# Reshaping a minibinder against a Bacteroidia protein

The surface covered by this binder was a patch of strands and loops, where nonpolar and aromatic side chains lay among charged ones. It belonged to the target, a Bacteroidia protein annotated as containing a 4-hydroxyphenylacetate decarboxylase small gamma subunit N-terminal domain.

Target sequence: MEERIYRNSLNYIPIDVAKGIDRKTGKRVNADDLDPNYERMPKCMHCENFTLNKDKIGLGLCRMGKEFIAYPDMAAITCTGYKEKVS

The binder was a 92-residue miniprotein that met this surface with three helices.

Starting binder: SEESVEELEKRFKRRIRRRAKENGNAYEIIQLMEMFQTIQFAYEEAKKIGNKELEKEVLEEIKENLKGSKEHYDPEFIDILIELVERRLEEI

A model of the two together, with the target as the first chain:
Amino acid sequence: MEERIYRNSLNYIPIDVAKGIDRKTGKRVNADDLDPNYERMPKCMHCENFTLNKDKIGLGLCRMGKEFIAYPDMAAITCTGYKEKVS
Amino acid sequence: SEESVEELEKRFKRRIRRRAKENGNAYEIIQLMEMFQTIQFAYEEAKKIGNKELEKEVLEEIKENLKGSKEHYDPEFIDILIELVERRLEEI
């Protein structure tokens, strides 16, 4: 279960590793602070089409045949092929 | 002659794939891809919000962070990312 912090939040626009912008308020926030309006950001690790690449540690493969490399924490907000895993 | 934004993005992606095939460090590749995604994410999300001042502020900060990253990452990748940010800033 992911922490309800900005780093994992749909409301977060990252600027660097430690900080970003809350898209609802326009205010600067720290990535590790709790987001009171937290909604889970979709990531490739949540997607049916993602499989970890056994040949490259930390990298993965998207079943949609994309040439671009994917990784578990990669944001999937703009991915048109995203399909949430069924529990 | 001048590369479009789409051509720059494709060139970055090609170099990433080449580096990955050359047994490039996975950590390096993930960090470079996160930098790339952050630029696109900030641009697309600020555009949805319609707040050009916020979009400009975020992109300028990302650019400064990228300049500092040249000490730690291959400049060929970082220079492409800086150019992408500059092109996005021109579109505002």

All structures were predicted, and every verdict on binding was computed from them rather than measured. A script chose the substitutions, applying them each time to the best design so far, which I'll call the parent sequence.

## A26V

We began in helix 2, where binder A26 rested against target L59. The A26V design was scored, and the predicted verdict was inconsequential. Valine touched the same leucine, so its extra bulk apparently found nothing more to do. Alanine stayed.

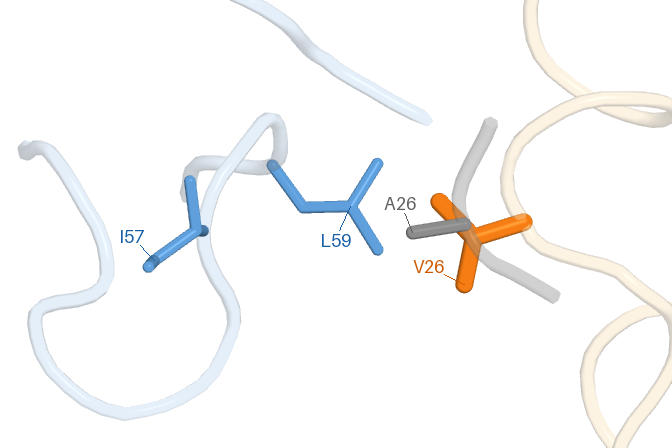
A26V beside target I57 and L59, with the old side chain gray, the new one orange and target residues blue. The close-ups each come from a single predicted structure, whose polar contacts are dashed; the text goes by what most predictions agree on, which may be fewer bonds.

## E57I

In helix 3, binder E57 formed a salt bridge with target R28. The modeled complex suggested that E57I did not change binding relative to the parent sequence. Isoleucine found no lasting partner, and some packing on target I13, P14 and I21 also disappeared. The bridge therefore looked dispensable, though the substitution was not kept.

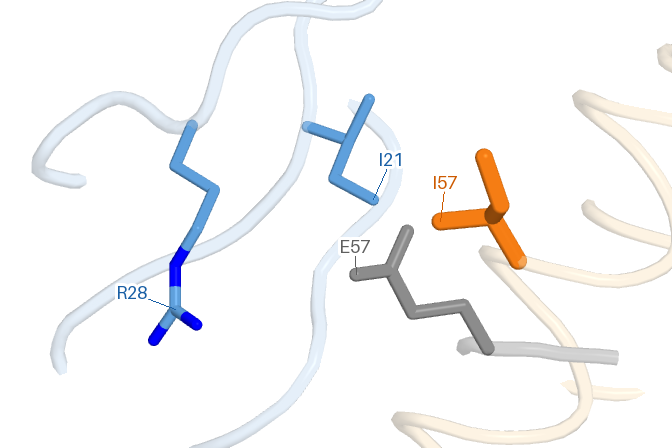
E57I with target I21 and R28.

## N65H

Further along that helix, binder N65 only grazed target I15 and D16. Carrying N65H, the binder was predicted to bind like the parent sequence. Histidine reached far enough to lie against target D16, but that contact evidently added little, and asparagine remained.

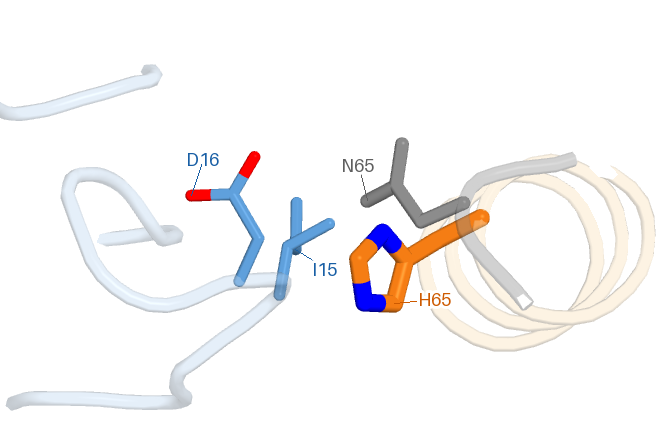
N65H near target I15 and D16.

## E34L

Back in helix 2, binder E34 leaned on target Y71. Computed affinity after E34L stood level with that of the parent sequence. Leucine scarcely met the tyrosine, so making this position nonpolar created no better packing. Glutamate was retained.

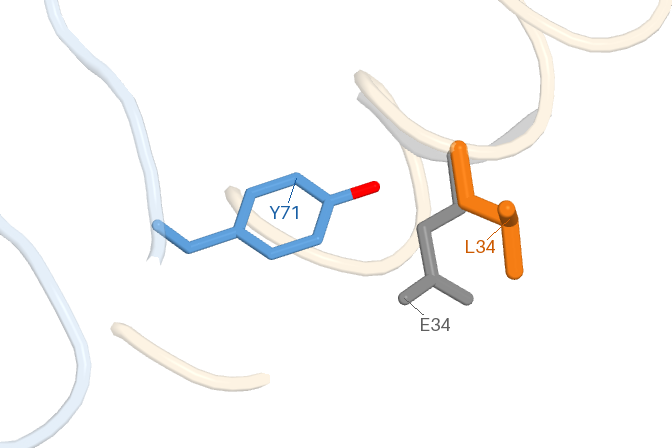
E34L next to target Y71.

## I30F

One turn earlier, binder I30 nestled against target G58, L59 and Y71. In the prediction, I30F seemed to diminish affinity. The model could not place this binder with confidence, leaving no new contacts to interpret. Perhaps a rigid ring was too large for the space isoleucine filled. The substitution was dropped.

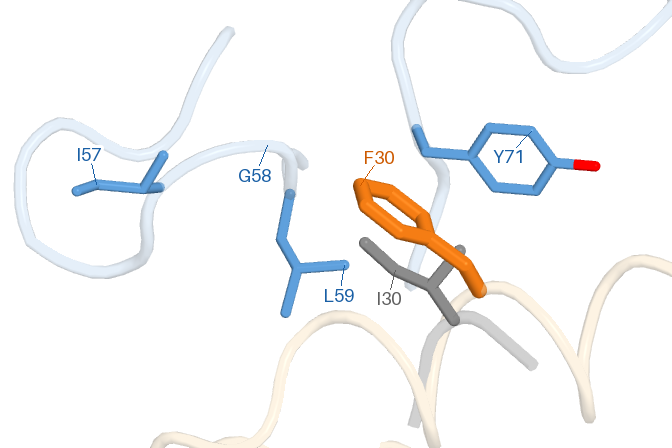
I30F with target I57, G58, L59 and Y71.

## A20D

In helix 1, binder A20 made a backbone hydrogen bond to target K56. When A20D was scored, the predicted verdict was beneficial. Aspartate kept that bond, added a salt bridge to the lysine, and packed against both it and target I69. Elsewhere, binder E34 gained a hydrogen bond to target Y71, and binder F41 reached target I13. Placing a negative charge beside a lysine already held by the backbone was the likely advantage. This design became the parent sequence.

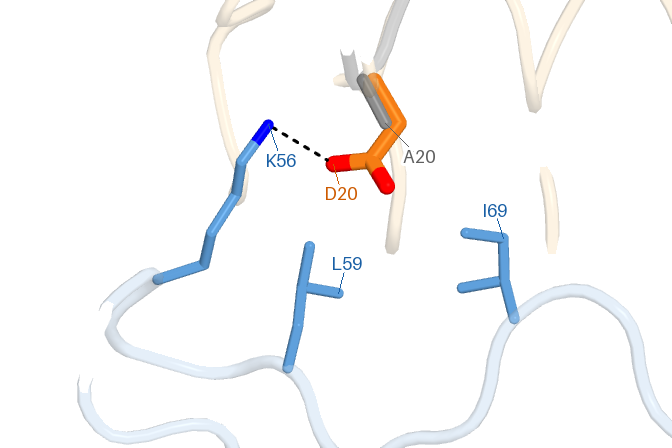
A20D among target K56, L59 and I69.

## A46L

Binder A46, in helix 2, lay just within reach of target I13. The modeled complex suggested that A46L tightened binding greatly over the parent sequence. Leucine now packed against that isoleucine. The longer side chain probably closed a gap and shielded nonpolar surface from water, as a lone methyl group could not. A46L was carried forward alongside A20D.

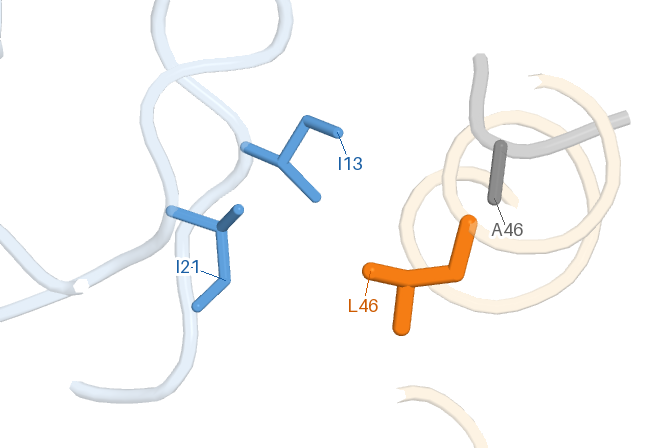
A46L with target I13 and I21.

## E61L

Binder E61, in helix 3, packed on target I15 and formed salt bridges with target K19 and R28, while sitting near the like charge of target D16. With E61L, the binder was expected to bind worse than the parent sequence. Leucine preserved the packing, and binder N65 gained a hydrogen bond to target D16, but the bridges were gone. They had probably been worth more than the repulsion cost, so glutamate stayed.

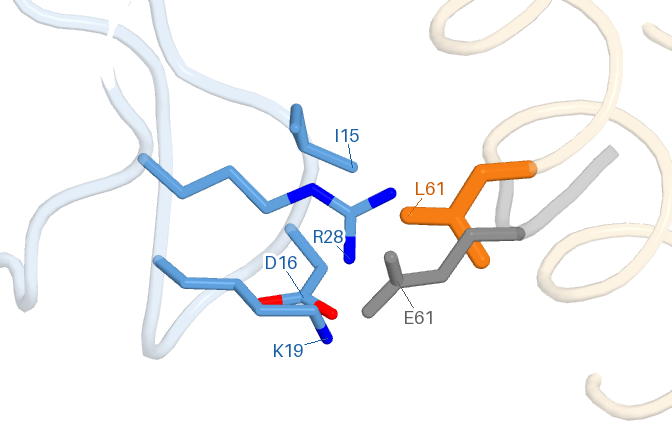
E61L amid target I15, D16, K19 and R28.

## L54F

Earlier in helix 3, binder L54 touched target I21 and G26. Predicted affinity after L54F fell below that of the parent sequence. Phenylalanine held on to I21 but not G26, and binder D20 lost its packing on target K56. The ring may have fitted poorly and shifted the binder a little. It was not adopted.

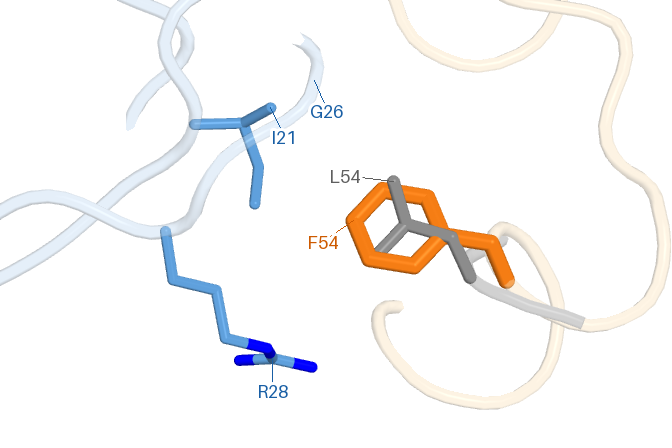
L54F near target I21, G26 and R28.

## R17K+M33L+T38I

Here three substitutions came together. In the parent sequence, binder R17 in helix 1 lay against target E67, while in helix 2, M33 met target Y71 and T38 met target I15. Together, R17K+M33L+T38I seemed to enhance the modeled affinity.

The lysine only brushed target K66 and I69. The leucine, however, packed on target I69, Y71 and M74, and the isoleucine on target P14, I15 and D16. Binder Q37 also gained packing on target A75, and binder F41 on target M41. Broader nonpolar contact was a plausible explanation, but no single substitution could be credited. All three entered the parent sequence.

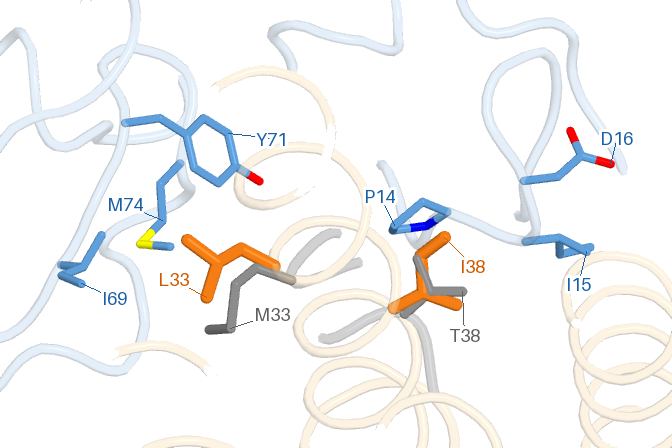
M33L and T38I with target P14, I15, D16, I69, Y71 and M74.

## F41A

The ring of binder F41, in helix 2, now spanned target I13, P14, M41, A75 and I77. Scoring F41A gave a predicted verdict of inconsequential. Alanine merely skimmed target I13, P14 and T78, and binder L33 lost target M74. Meanwhile, binder I16 settled on target I69, and binder K17 hydrogen-bonded to the backbone of target K66 and E67. Those gains in helix 1 may have offset the lost packing. The parent sequence was unchanged.

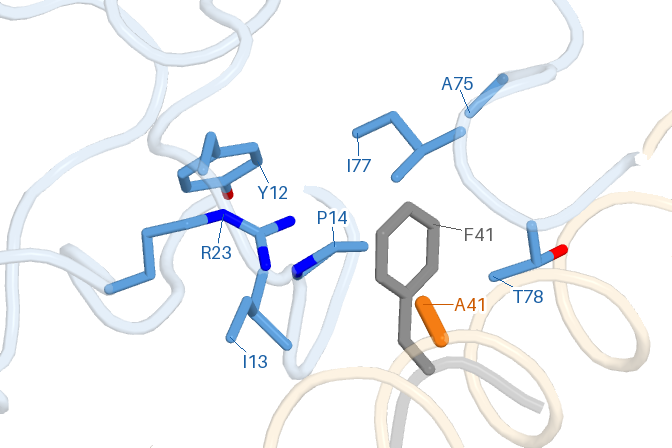
F41A with target Y12, I13, P14, R23, A75, I77 and T78.

## F41V

The next design replaced the same ring, with the same target neighbors, by valine. The modeled complex suggested that F41V tightened binding compared with the parent sequence. Valine packed on target P14 and I77. Binder I16 again reached target I69, K17 bonded to the backbone of target E67, and L46 regained packing on target I13, although contacts with target A75 and G26 were lost elsewhere.

My reading was that removing the ring let the binder seat differently, and that valine, unlike alanine, still supplied local packing. F41V was carried forward.

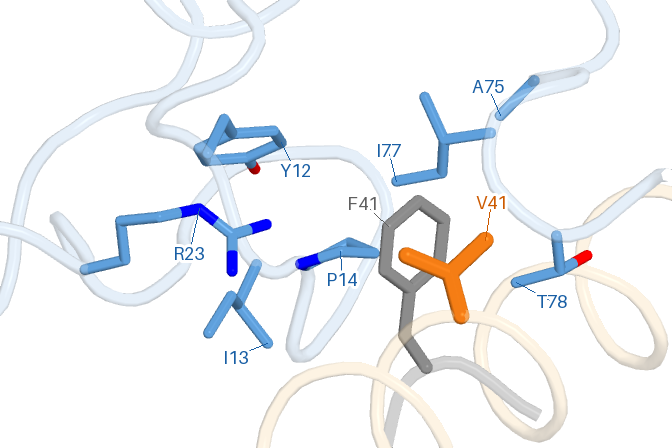
F41V with target Y12, I13, P14, R23, A75, I77 and T78.

## Q37N+Y43F+I49M

These substitutions all lay in helix 2. Binder Q37 packed on target M74 and hydrogen-bonded to the backbone of target A75, Y43 had no regular partner, and I49 rested on target R23. Bearing all three, the binder was predicted to bind much like the parent sequence.

Asparagine preserved the amide's contacts and added packing on target A75, phenylalanine stayed out of the interface, and methionine touched target I13 as well as R23. Binder K17 lost its bond to target E67, while binder E61 no longer sat close to target D16. These small shifts may have canceled, and none of the substitutions was kept.

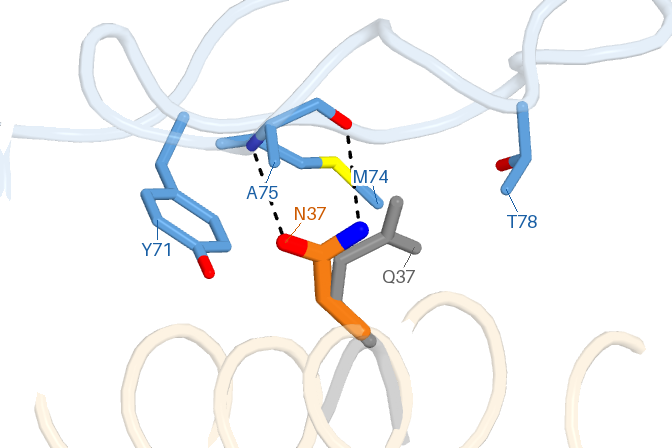
Q37N with target Y71, M74, A75 and T78.

## A26S+Q40R+L54E

In helix 2, binder A26 sat on target L59 and Q40 hardly reached target T78; in helix 3, L54 packed on target I21. Computed affinity after A26S+Q40R+L54E was on a par with that of the parent sequence.

Serine still met target L59, and arginine hydrogen-bonded to target T78, but glutamate only grazed target I21 and G26. Binder E57 lost its bridge to target R28, and binder V58 its packing on target I21. The new bond may have balanced the losses, though the effects could not be separated. The design was set aside.

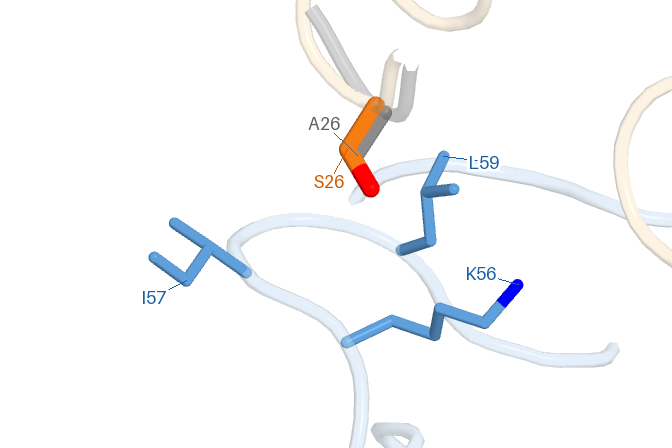
A26S beside target K56, I57 and L59.

## I62P

Binder I62, within helix 3, packed against target I15. I62P seemed to diminish the predicted affinity severely. Proline still touched I15, and binder G24 gained a backbone hydrogen bond to target K56, but binder Q37 lost its bond to target A75. These changes hardly explained so large a drop. More likely, proline, which lacks the amide hydrogen needed for helical bonding, disturbed the helix. Isoleucine stayed.

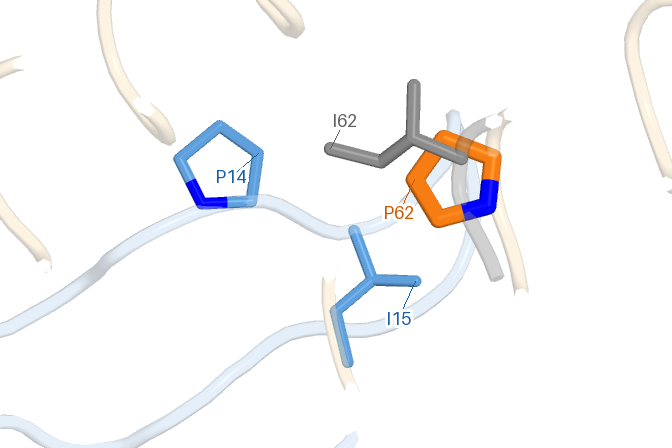
I62P near target P14 and I15.

## I49M

This design changed only binder I49, the helix 2 residue lying on target R23. Scored alone, I49M was predicted to be inconsequential. Methionine packed on the same arginine, whose hydrocarbon stem could presumably accommodate either side chain. The parent sequence stood.

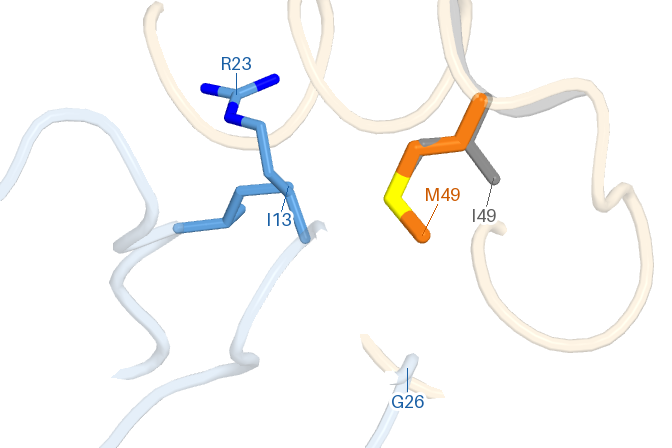
I49M with target I13, R23 and G26.

## K17S

In helix 1, binder K17 donated a hydrogen bond to the backbone of target E67. The modeled complex suggested that K17S left binding where the parent sequence had it. Serine lost the bond and made only a glancing contact with target I69, implying that the flexible lysine had contributed little. The substitution was not taken up.

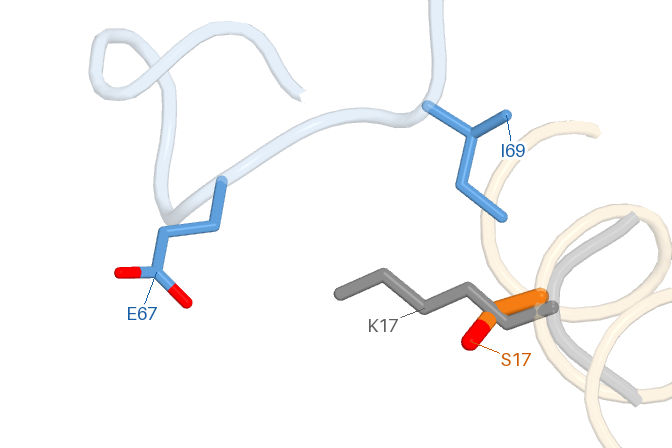
K17S near target E67 and I69.

## K13R

A turn away, binder K13 lay against target F68. Carrying K13R, the binder was expected to bind like the parent sequence. Arginine rested on the same ring, and either long, positive side chain apparently served. Lysine remained.

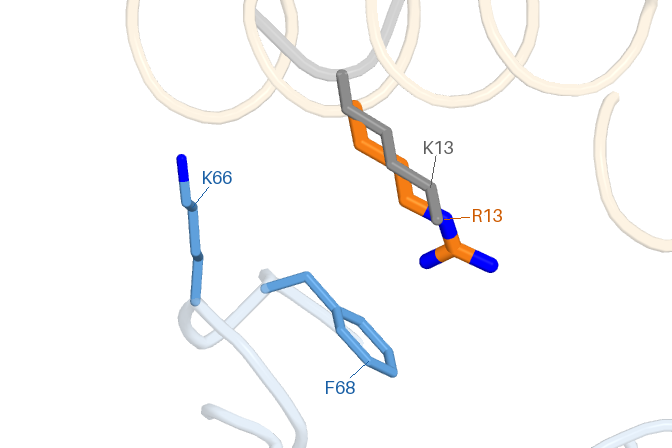
K13R with target K66 and F68.

## What the predictions favored

The best design carried R17K+A20D+M33L+T38I+F41V+A46L. Its interface was modeled with confidence, and it was predicted to bind far better than the starting binder.

Final binder: SEESVEELEKRFKRRIKRRDKENGNAYEIIQLLEMFQIIQVAYEELKKIGNKELEKEVLEEIKENLKGSKEHYDPEFIDILIELVERRLEEI

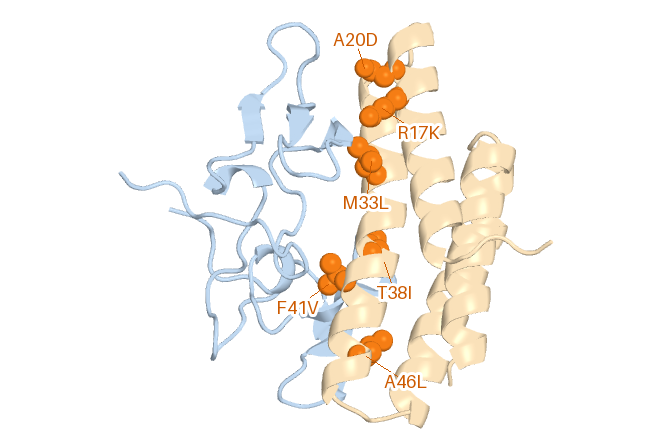
The final complex, with the target pale blue, the binder pale orange and side chains that differ from the start as orange spheres.

For this target, the predictions favored well-fitted aliphatic side chains along helix 2: leucine at binder position 46 against target I13, valine at 41 against target P14 and I77, and isoleucine at 30 against target G58, L59 and Y71. Leucine at 33 and isoleucine at 38 extended that face, though they were tested only together with R17K.

The favored charges were acids facing the target's basic residues: binder D20 at target K56, and binder E61 between target K19 and R28. Binder positions 13, 17, 26, 34, 49, 57 and 65 tolerated the alternatives tried, without predicted gain.

The predictions argued against phenylalanine at binder positions 30 and 54, against trading the charge at 61 for leucine, and most strongly against proline at 62, inside the helix that lay across target I15.